# Fitting a helical minibinder to a cytochrome c domain

How do you grip a protein surface made largely of small hydrophobic side chains, prolines and loop backbone? Such a site offers few charges to pair with, so a binder has to cover the nonpolar patches without stranding the polar groups between them. The target here is a cytochrome c domain-containing protein from Opitutaceae, and the binder is a 68-residue minibinder. All structures and outcomes below are computed predictions of the interface, not measurements.

Target sequence: MSTSRLLAISLLSAFGLLTGCSKSAESPRASAAPSAPTADLANGKAVFERVCAACHQPTGLGLPGTFPPLAGSEILTRGDGSTVVRIVLHGLQGPITVGGNTFNSVMPPQGPMLKDNEISDAISYARSSWGNRASAVSEATVRTLRATVKRDGMWTWPELDKETGGK

Starting binder: DAEEAIELYFEFNMSFLRALERLLREIRRAGGDDKELLEAEREFVQGFMKTRQEMVKEIMKLRREEDQ

The predicted pose of the binder on its target:
């Protein structure tokens, strides 16, 4: 309601300018995002270097016996990337095998420190780096998994493998 | 506060590789062999992992306190 309505009433004893309270006809917002997942790989590289590269190295080769490689990693490049989103959000502990080698280090959760777009961009960067050729991960995928996966502890590989259907 | 702790966490992670390279370079300059370099790397990485994990725990604690 504008102050102009009050003045118009006071000056004109007969007017039909008040067509009622018009509300903005706001079109329903459609989530009309492109169907193919996209990510900001420049931001992904920056986030990866800020957080992930300390362990996995800028080369994605990790440290032998300590930190698993991301270059050529079946876990990283698996499916649509939702497995690695779960790992990044909540962490991973206990033994895993990558490239025929066993690692038994702790990867602490990053979800408390990183926004959904930062996680999606960093994962997408890694999934397309060092010879990896896997699809991008959308911010929406990260947002959904953060909202729907409820846990207080880090994943173990058997739990995560079962959660993602064994494949 | 949590945001300040998160910025320190990022700075800690970003500084790790440079600090490790500096340590190993100083050991080589002092005449260290490959065995000494590997042992120093292992100890430095172990300390980094422990500190990083402690920082994550503190951030999670601060976030819970701020949500209350």
């Amino acid at each position: 309601m504008s102050t102009s309505r009050l003045l118009a009433i006071s000056l004109l004893s007969a007017f039909g300018l008040l067509t009622g309270c018009s509300k903005s006809a706001e079109s329903p917002r459609a989530s009309a995002a492109p169907s193919a997942p996209t990510a900001d790989l420049a931001n992904g590289k920056a986030v990866f270097e800020r957080v992930c590269a300390a362990c996995h190295q800028p080369t994605g080769l990790g440290l032998p016996g300590t930190f698993p490689p991301l270059a050529g990693s079946e876990i990283l490049t698996r499916g649509d990337g939702s497995t690695v989103v779960r790992i990044v959000l909540h962490g991973l502990q206990g033994p895993i095998t990558v490239g025929g080698n066993t690692f038994n280090s702790v990867m602490p959760p990053q979800g408390p420190m990183l926004k959904d777009n930062e996680i999606s961009d960093a994962i997408s960067y890694a999934r397309s780096s060092w010879g990896n050729r896997a699809s991008a991960v959308s911010e929406a995928t990260v947002r959904t998994l953060r909202a729907t996966v409820k846990r207080d502890g880090m994943w173990t590989w058997p739990e995560l493998d079962k959660e993602t259907g064994g494949k | 506060d949590a945001e300040e702790a998160i910025e320190l966490y990022f700075e800690f992670n970003m500084s790790f590789l440079r600090a490790l390279e500096r340590l190993l370079r100083e050991i080589r300059r002092a005449g260290g062999d490959d065995k000494e370099l590997l042992e120093a790397e292992r100890e430095f990485v172990q300390g980094f992992m422990k500190t990083r994990q402690e920082m994550v725990k503190e951030i999670m604690k601060l976030r819970r306190e701020e949500d209350q």

Initially, the binder's first helix lies against target R50, V51, A54, P58, Q110, M113 and L114. Its second helix meets target A54, F67 and the stretch from P108 to M113. Each mutant is compared with the parent sequence, meaning the best design so far.

## A5K/E41Q/K57E

From what the model says, A5K/E41Q/K57E likely enhances binding. On helix 2, Q41 now rests against target L63, where E41 had no steady contact, and binder N13 picks up target A54. A neutral amide may sit more comfortably beside leucine than a carboxylate does. Binder positions 5 and 57 make no steady contact either way, but the credit can't be divided, and all three substitutions carry forward.

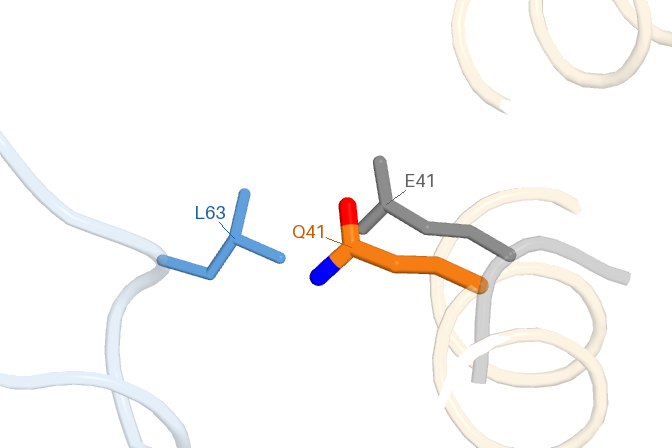
E41Q beside target L63, with the old side chain in gray, the new one in orange and the target in blue. In every panel, a dashed line is a polar contact in that particular model; only those that persist from model to model count as bonds in the text.

## L17F/R52K/V56R

If L17F/R52K/V56R is introduced, predicted binding weakens sharply, and no reliable pose emerges. In the parent sequence, L17 covers target A53 and P58, while R52 and V56 meet target P108, with V56 also reaching P109 and M113. A long, charged arginine plausibly suits that nonpolar patch poorly, though any of the three could be responsible.

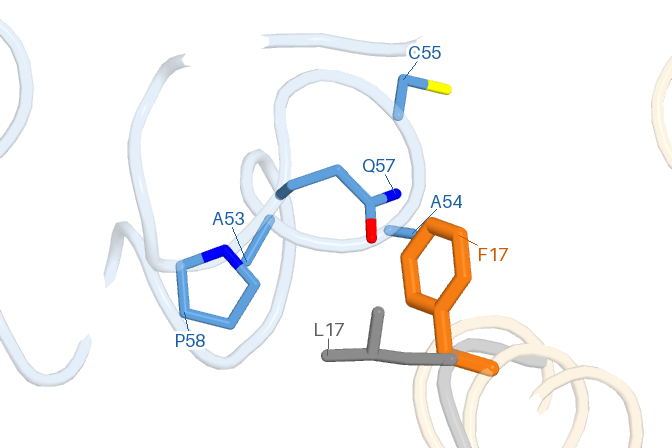
L17F laid onto the parent pose, near target A53, A54, Q57 and P58.

## L17H/Q41E

Swapped into the parent sequence, L17H/Q41E impairs predicted binding. H17 keeps target A53 and P58, adds Q57 and hydrogen-bonds to the A53 backbone. However, E41 gives up target L63, and binder F48 loses target C55. An extra hydrogen bond need not be a net gain, perhaps because polar groups must shed water to form it.

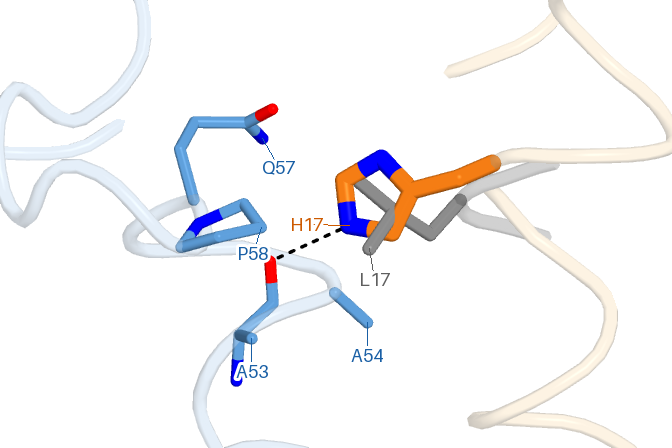
L17H among target A53, A54, Q57 and P58.

## E21Q/K35P

E21Q/K35P is worth a look because it improves modelled binding. On helix 1, Q21 hydrogen-bonds to target Q57, where E21 had no steady partner, and binder L17 extends to target A54. Unlike a carboxylate, an amide can donate as well as accept, which may help here. Position 35 stays off the interface, and its contribution is unknown. Both substitutions join the parent sequence.

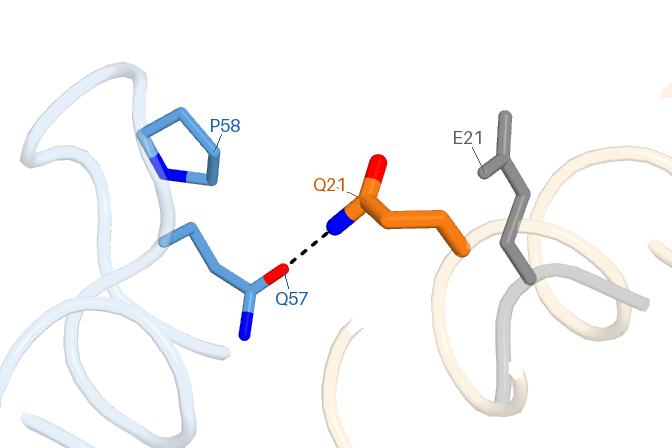
E21Q next to target Q57 and P58.

## I6L/R52M

The I6L/R52M mutant shows much poorer predicted binding and can't be placed confidently. The parent's I6 lies on target M113, while R52 only grazes target V51, A54, C55, P108 and Q110. Methionine keeps much of arginine's reach but none of its charge or hydrogen-bond donors. Contacts this light don't readily explain so large a loss.

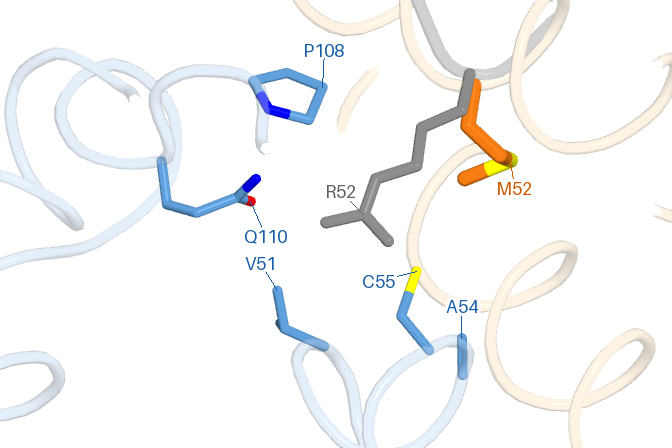
R52M laid onto the parent pose, near target V51, A54, C55, P108 and Q110.

## F10D/L17D

The model suggests that F10D/L17D greatly diminishes binding. F10 on helix 1 spans target R50, V51, M113 and L114, whereas D10 keeps only R50, with a salt bridge. D17 holds target A54 but drops A53 and P58, and binder N13 loses A54. Although binder I59 gains target P112, neither that nor the ion pair appears to repay the lost hydrophobic cover.

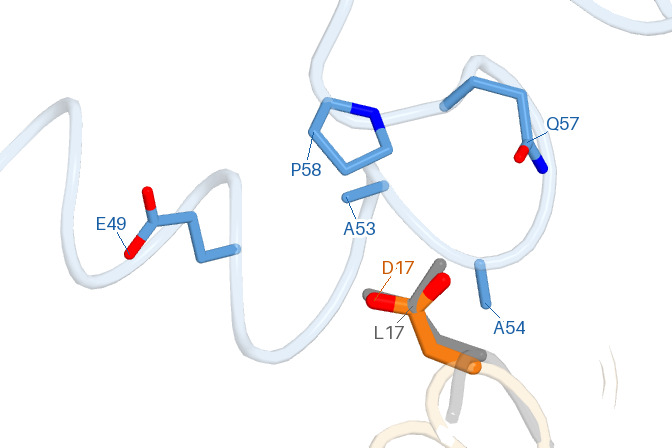
L17D near target E49, A53, A54, Q57 and P58.

## F10Y/Q41Y/V56A

With F10Y/Q41Y/V56A in the binder, binding is expected to weaken severely, and the pose becomes uncertain. Tyrosine may push a hydroxyl into the mostly nonpolar site that F10 fills, while alanine has less bulk than V56 to cover target P108, P109 and M113. Y41 also puts a large ring where glutamine only brushes target L63. These effects can't be separated.

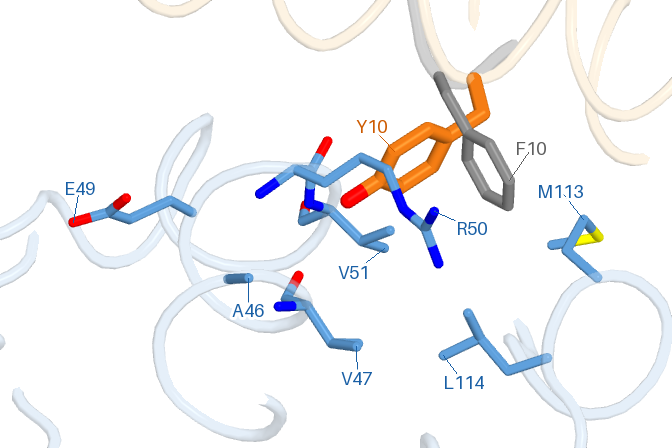
F10Y laid onto the parent pose, near target R50, V51, M113 and L114.

## E26M/E36A

Added to the parent sequence, E26M/E36A boosts predicted binding. Neither position, one on each helix, steadily touches the target before or after. Elsewhere, binder R52 gains a hydrogen bond to the backbone of target V106. Removing two negative charges might alter the binder's electrostatics or helix stability, but the contacts don't reveal a mechanism. Both substitutions are kept.

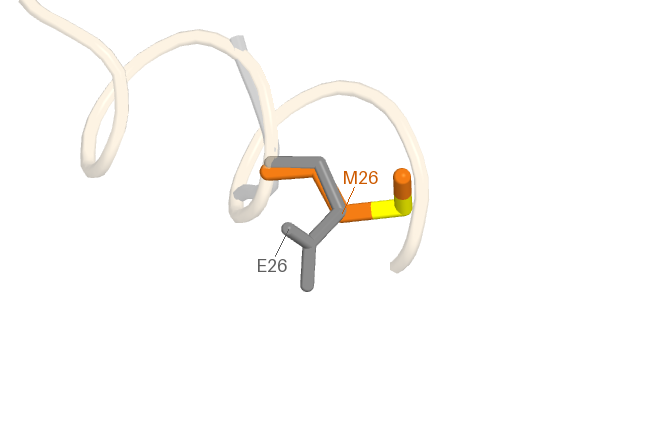
E26M, with no target residue close enough to be drawn.

## Q41K/R52H

Q41K/R52H deserves attention because it strongly impairs modelled binding, leaving no trustworthy pose. The parent's Q41 hardly meets target L63, but R52 both lies on target P108 and hydrogen-bonds to the V106 backbone. Histidine is shorter and usually neutral, so it probably can't do both jobs.

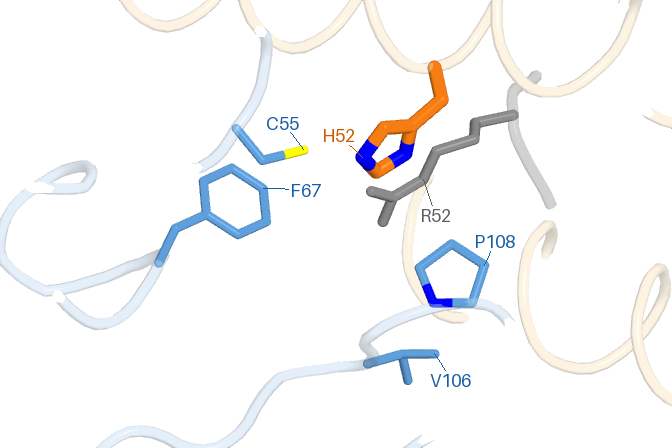
R52H near target C55, F67, V106 and P108.

## R52Q/M60K

The R52Q/M60K mutant shows far poorer predicted binding, again without a dependable pose. Glutamine can donate hydrogen bonds but may fall short of target V106. Further along helix 2, lysine brings a charge to where M60 covers target P109 and P112. Either could be costly.

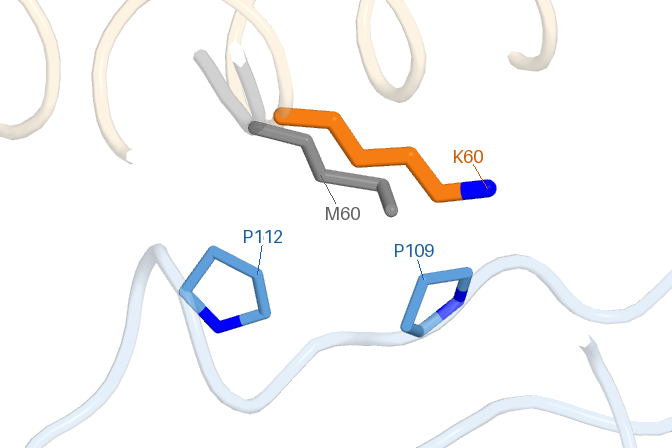
M60K laid onto the parent pose, beside target P109 and P112.

## Y9L/I59L

According to the model, Y9L/I59L likely reduces binding a great deal. L9 still touches target M113 but can't make tyrosine's hydrogen bond to target Q110. Binder R52 bonds to Q110 instead, abandoning target V106 and P108, and binder F48 loses target C55. Since L59 keeps isoleucine's contacts with target P112 and M113, I suspect the missing tyrosine sets off this rearrangement.

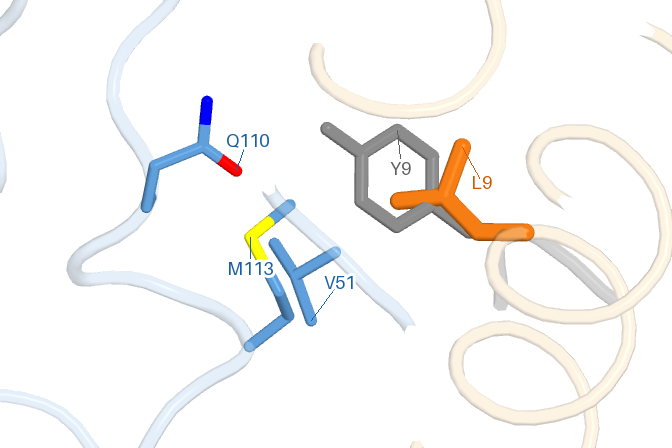
Y9L near target V51, Q110 and M113.

## I6L/L17E

If I6L/L17E is introduced, binding is predicted to weaken. L6 still meets target M113, which makes R52M the likelier cause of the earlier I6L/R52M collapse. E17 retains target A54 and P58 but loses A53. Binder R52 drops its bond to target V106, although binder Q41 settles against target L63. A carboxylate may be unwelcome on this nonpolar patch, especially near target E49.

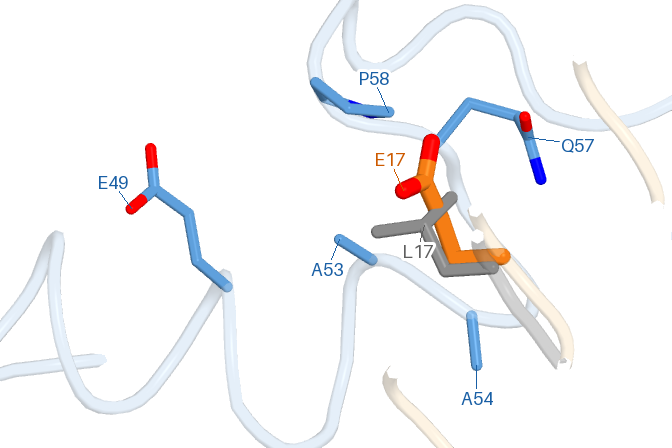
L17E near target E49, A53, A54, Q57 and P58.

## F16S/L20H/L24Y

Placed in the parent sequence, F16S/L20H/L24Y leaves predicted binding about the same. On helix 1, S16 loses target A54, Y24 loses target L63, and position 20 remains a glancing contact. From helix 2, F48 picks up target A54 and V45 picks up target L63, which may compensate. The parent sequence stays as it is.

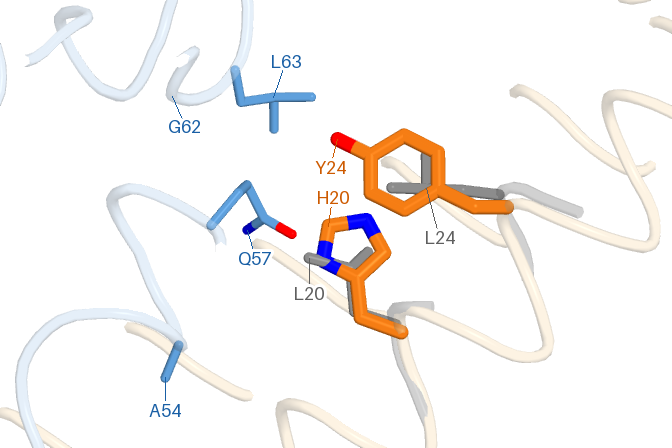
L20H and L24Y near target A54, Q57, G62 and L63.

## L24M/Q41K

L24M/Q41K is informative because it hardly moves modelled binding. Neither new side chain holds target L63, and binder F10 and L17 lose target M113 and A54 respectively, so some contacts seem dispensable. Tolerance of K41 here also points to R52H as the main problem in Q41K/R52H. Neither substitution is kept.

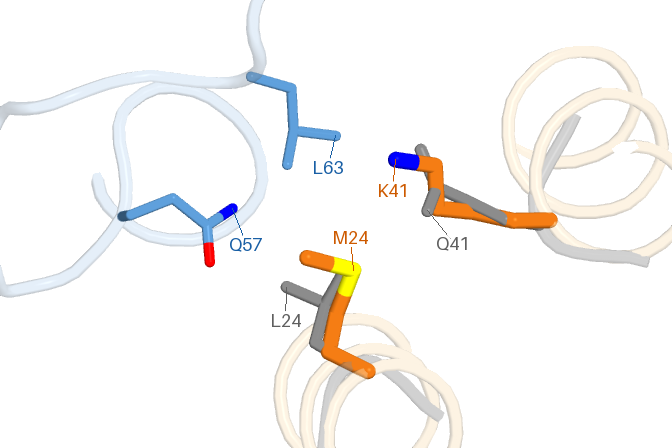
L24M and Q41K near target Q57 and L63.

## Y9D/F16Y/L20V

The Y9D/F16Y/L20V mutant shows much poorer predicted binding, in a shifted pose. None of the new residues steadily touches the target. Binder I6 loses target M113, and binder F10 leaves target R50 and V51. Binder E11 and R18 now engage target R50, and binder M14 reaches target V51, apparently without making up the difference. Positions 16 and 20 have tolerated other changes, so losing Y9's hold on target Q110 and M113 is the leading suspect.

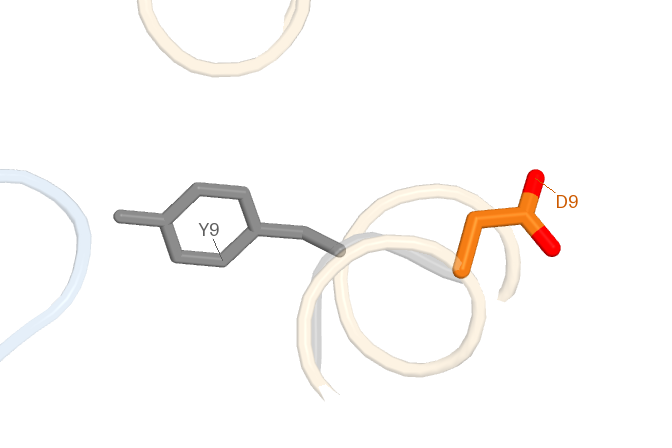
Y9D with the old binder laid onto the new pose, and no target residue close enough to be drawn.

## F48M/M60G

From what the model says, F48M/M60G likely diminishes binding drastically, with no convincing pose. Flexible methionine replaces the ring that meets target C55. Glycine removes the side chain covering target P109 and P112, and may also destabilize helix 2.

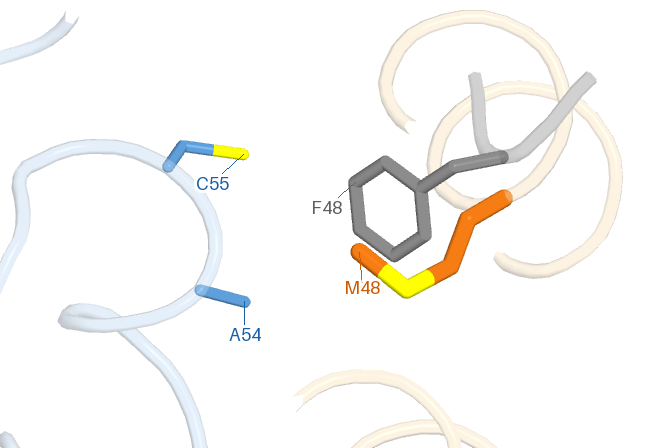
F48M laid onto the parent pose, beside target A54 and C55.

## I6W/M14E/F48L

Introduce I6W/M14E/F48L and predicted binding falls steeply, leaving the pose unresolved. Tryptophan may crowd target M113, and leucine may not reach target C55 as F48 does. Glutamate could in principle pair with target R50, which M14 lies against, but no such rescue is evident.

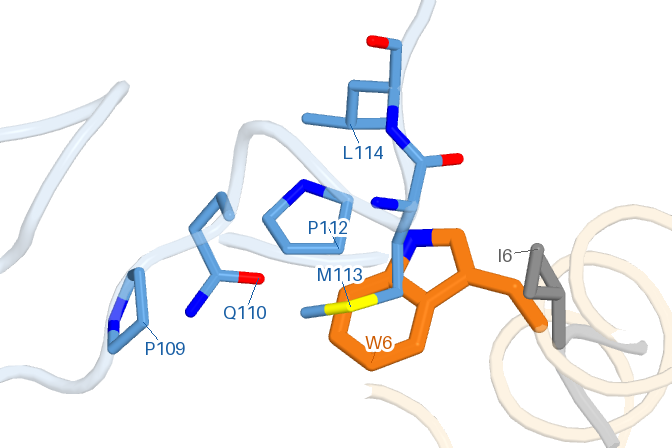
I6W laid onto the parent pose, near target P109, Q110, P112, M113 and L114.

## N13W/Q41A/R63I

Swapped into the parent sequence, N13W/Q41A/R63I badly impairs predicted binding, and no clear pose remains. Tryptophan may not fit where N13 meets target A54, and isoleucine can't reproduce binder R63's hydrogen bond to the target P112 backbone. Q41A removes only a faint contact with target L63, so it seems the least likely cause.

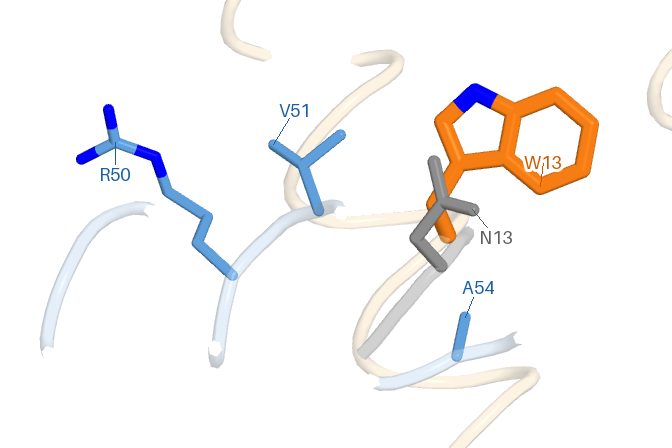
N13W laid onto the parent pose, near target R50, V51 and A54.

## What this target wants from a binder

The best design combines A5K/E21Q/E26M/K35P/E36A/E41Q/K57E. It has a confidently modelled interface and is predicted to bind far better than the starting binder.

Final binder: DAEEKIELYFEFNMSFLRALQRLLRMIRRAGGDDPALLEAQREFVQGFMKTRQEMVEEIMKLRREEDQ

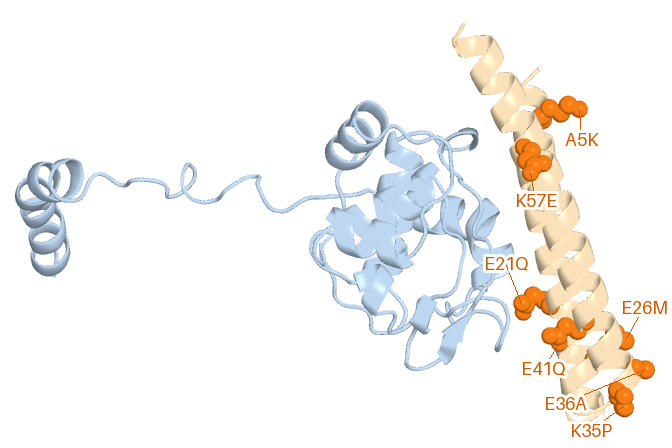
The final complex, with the target in pale blue, the binder in pale orange and side chains that differ from the start as orange spheres.

The predictions favor keeping the original hydrophobic face and adjusting its surroundings, though substitutions always came in groups, so individual roles remain inferences. On helix 1, they favor phenylalanine at 10 across target R50, V51, M113 and L114, and leucine at 17 over target A53, A54 and P58. On helix 2, they favor an aromatic F48 against target C55, and nonpolar V56, I59 and M60 along the target's P108 to M113 stretch. Binder V45 and M49 cover target F67 but are never varied.

The favored polar anchors are binder Y9 to target Q110, binder R52 to the target V106 backbone, and binder R63 to the target P112 backbone. Every mutant that replaces Y9 or R52 is predicted to bind far worse. Neutral glutamines at binder 21 and 41 accompany predicted gains, while binder 16, 20, 24 and 41 allow some variation.

The predictions argue against charges on the hydrophobic face, tryptophan at binder 6 or 13, and trading broad nonpolar coverage for a single hydrogen bond or salt bridge.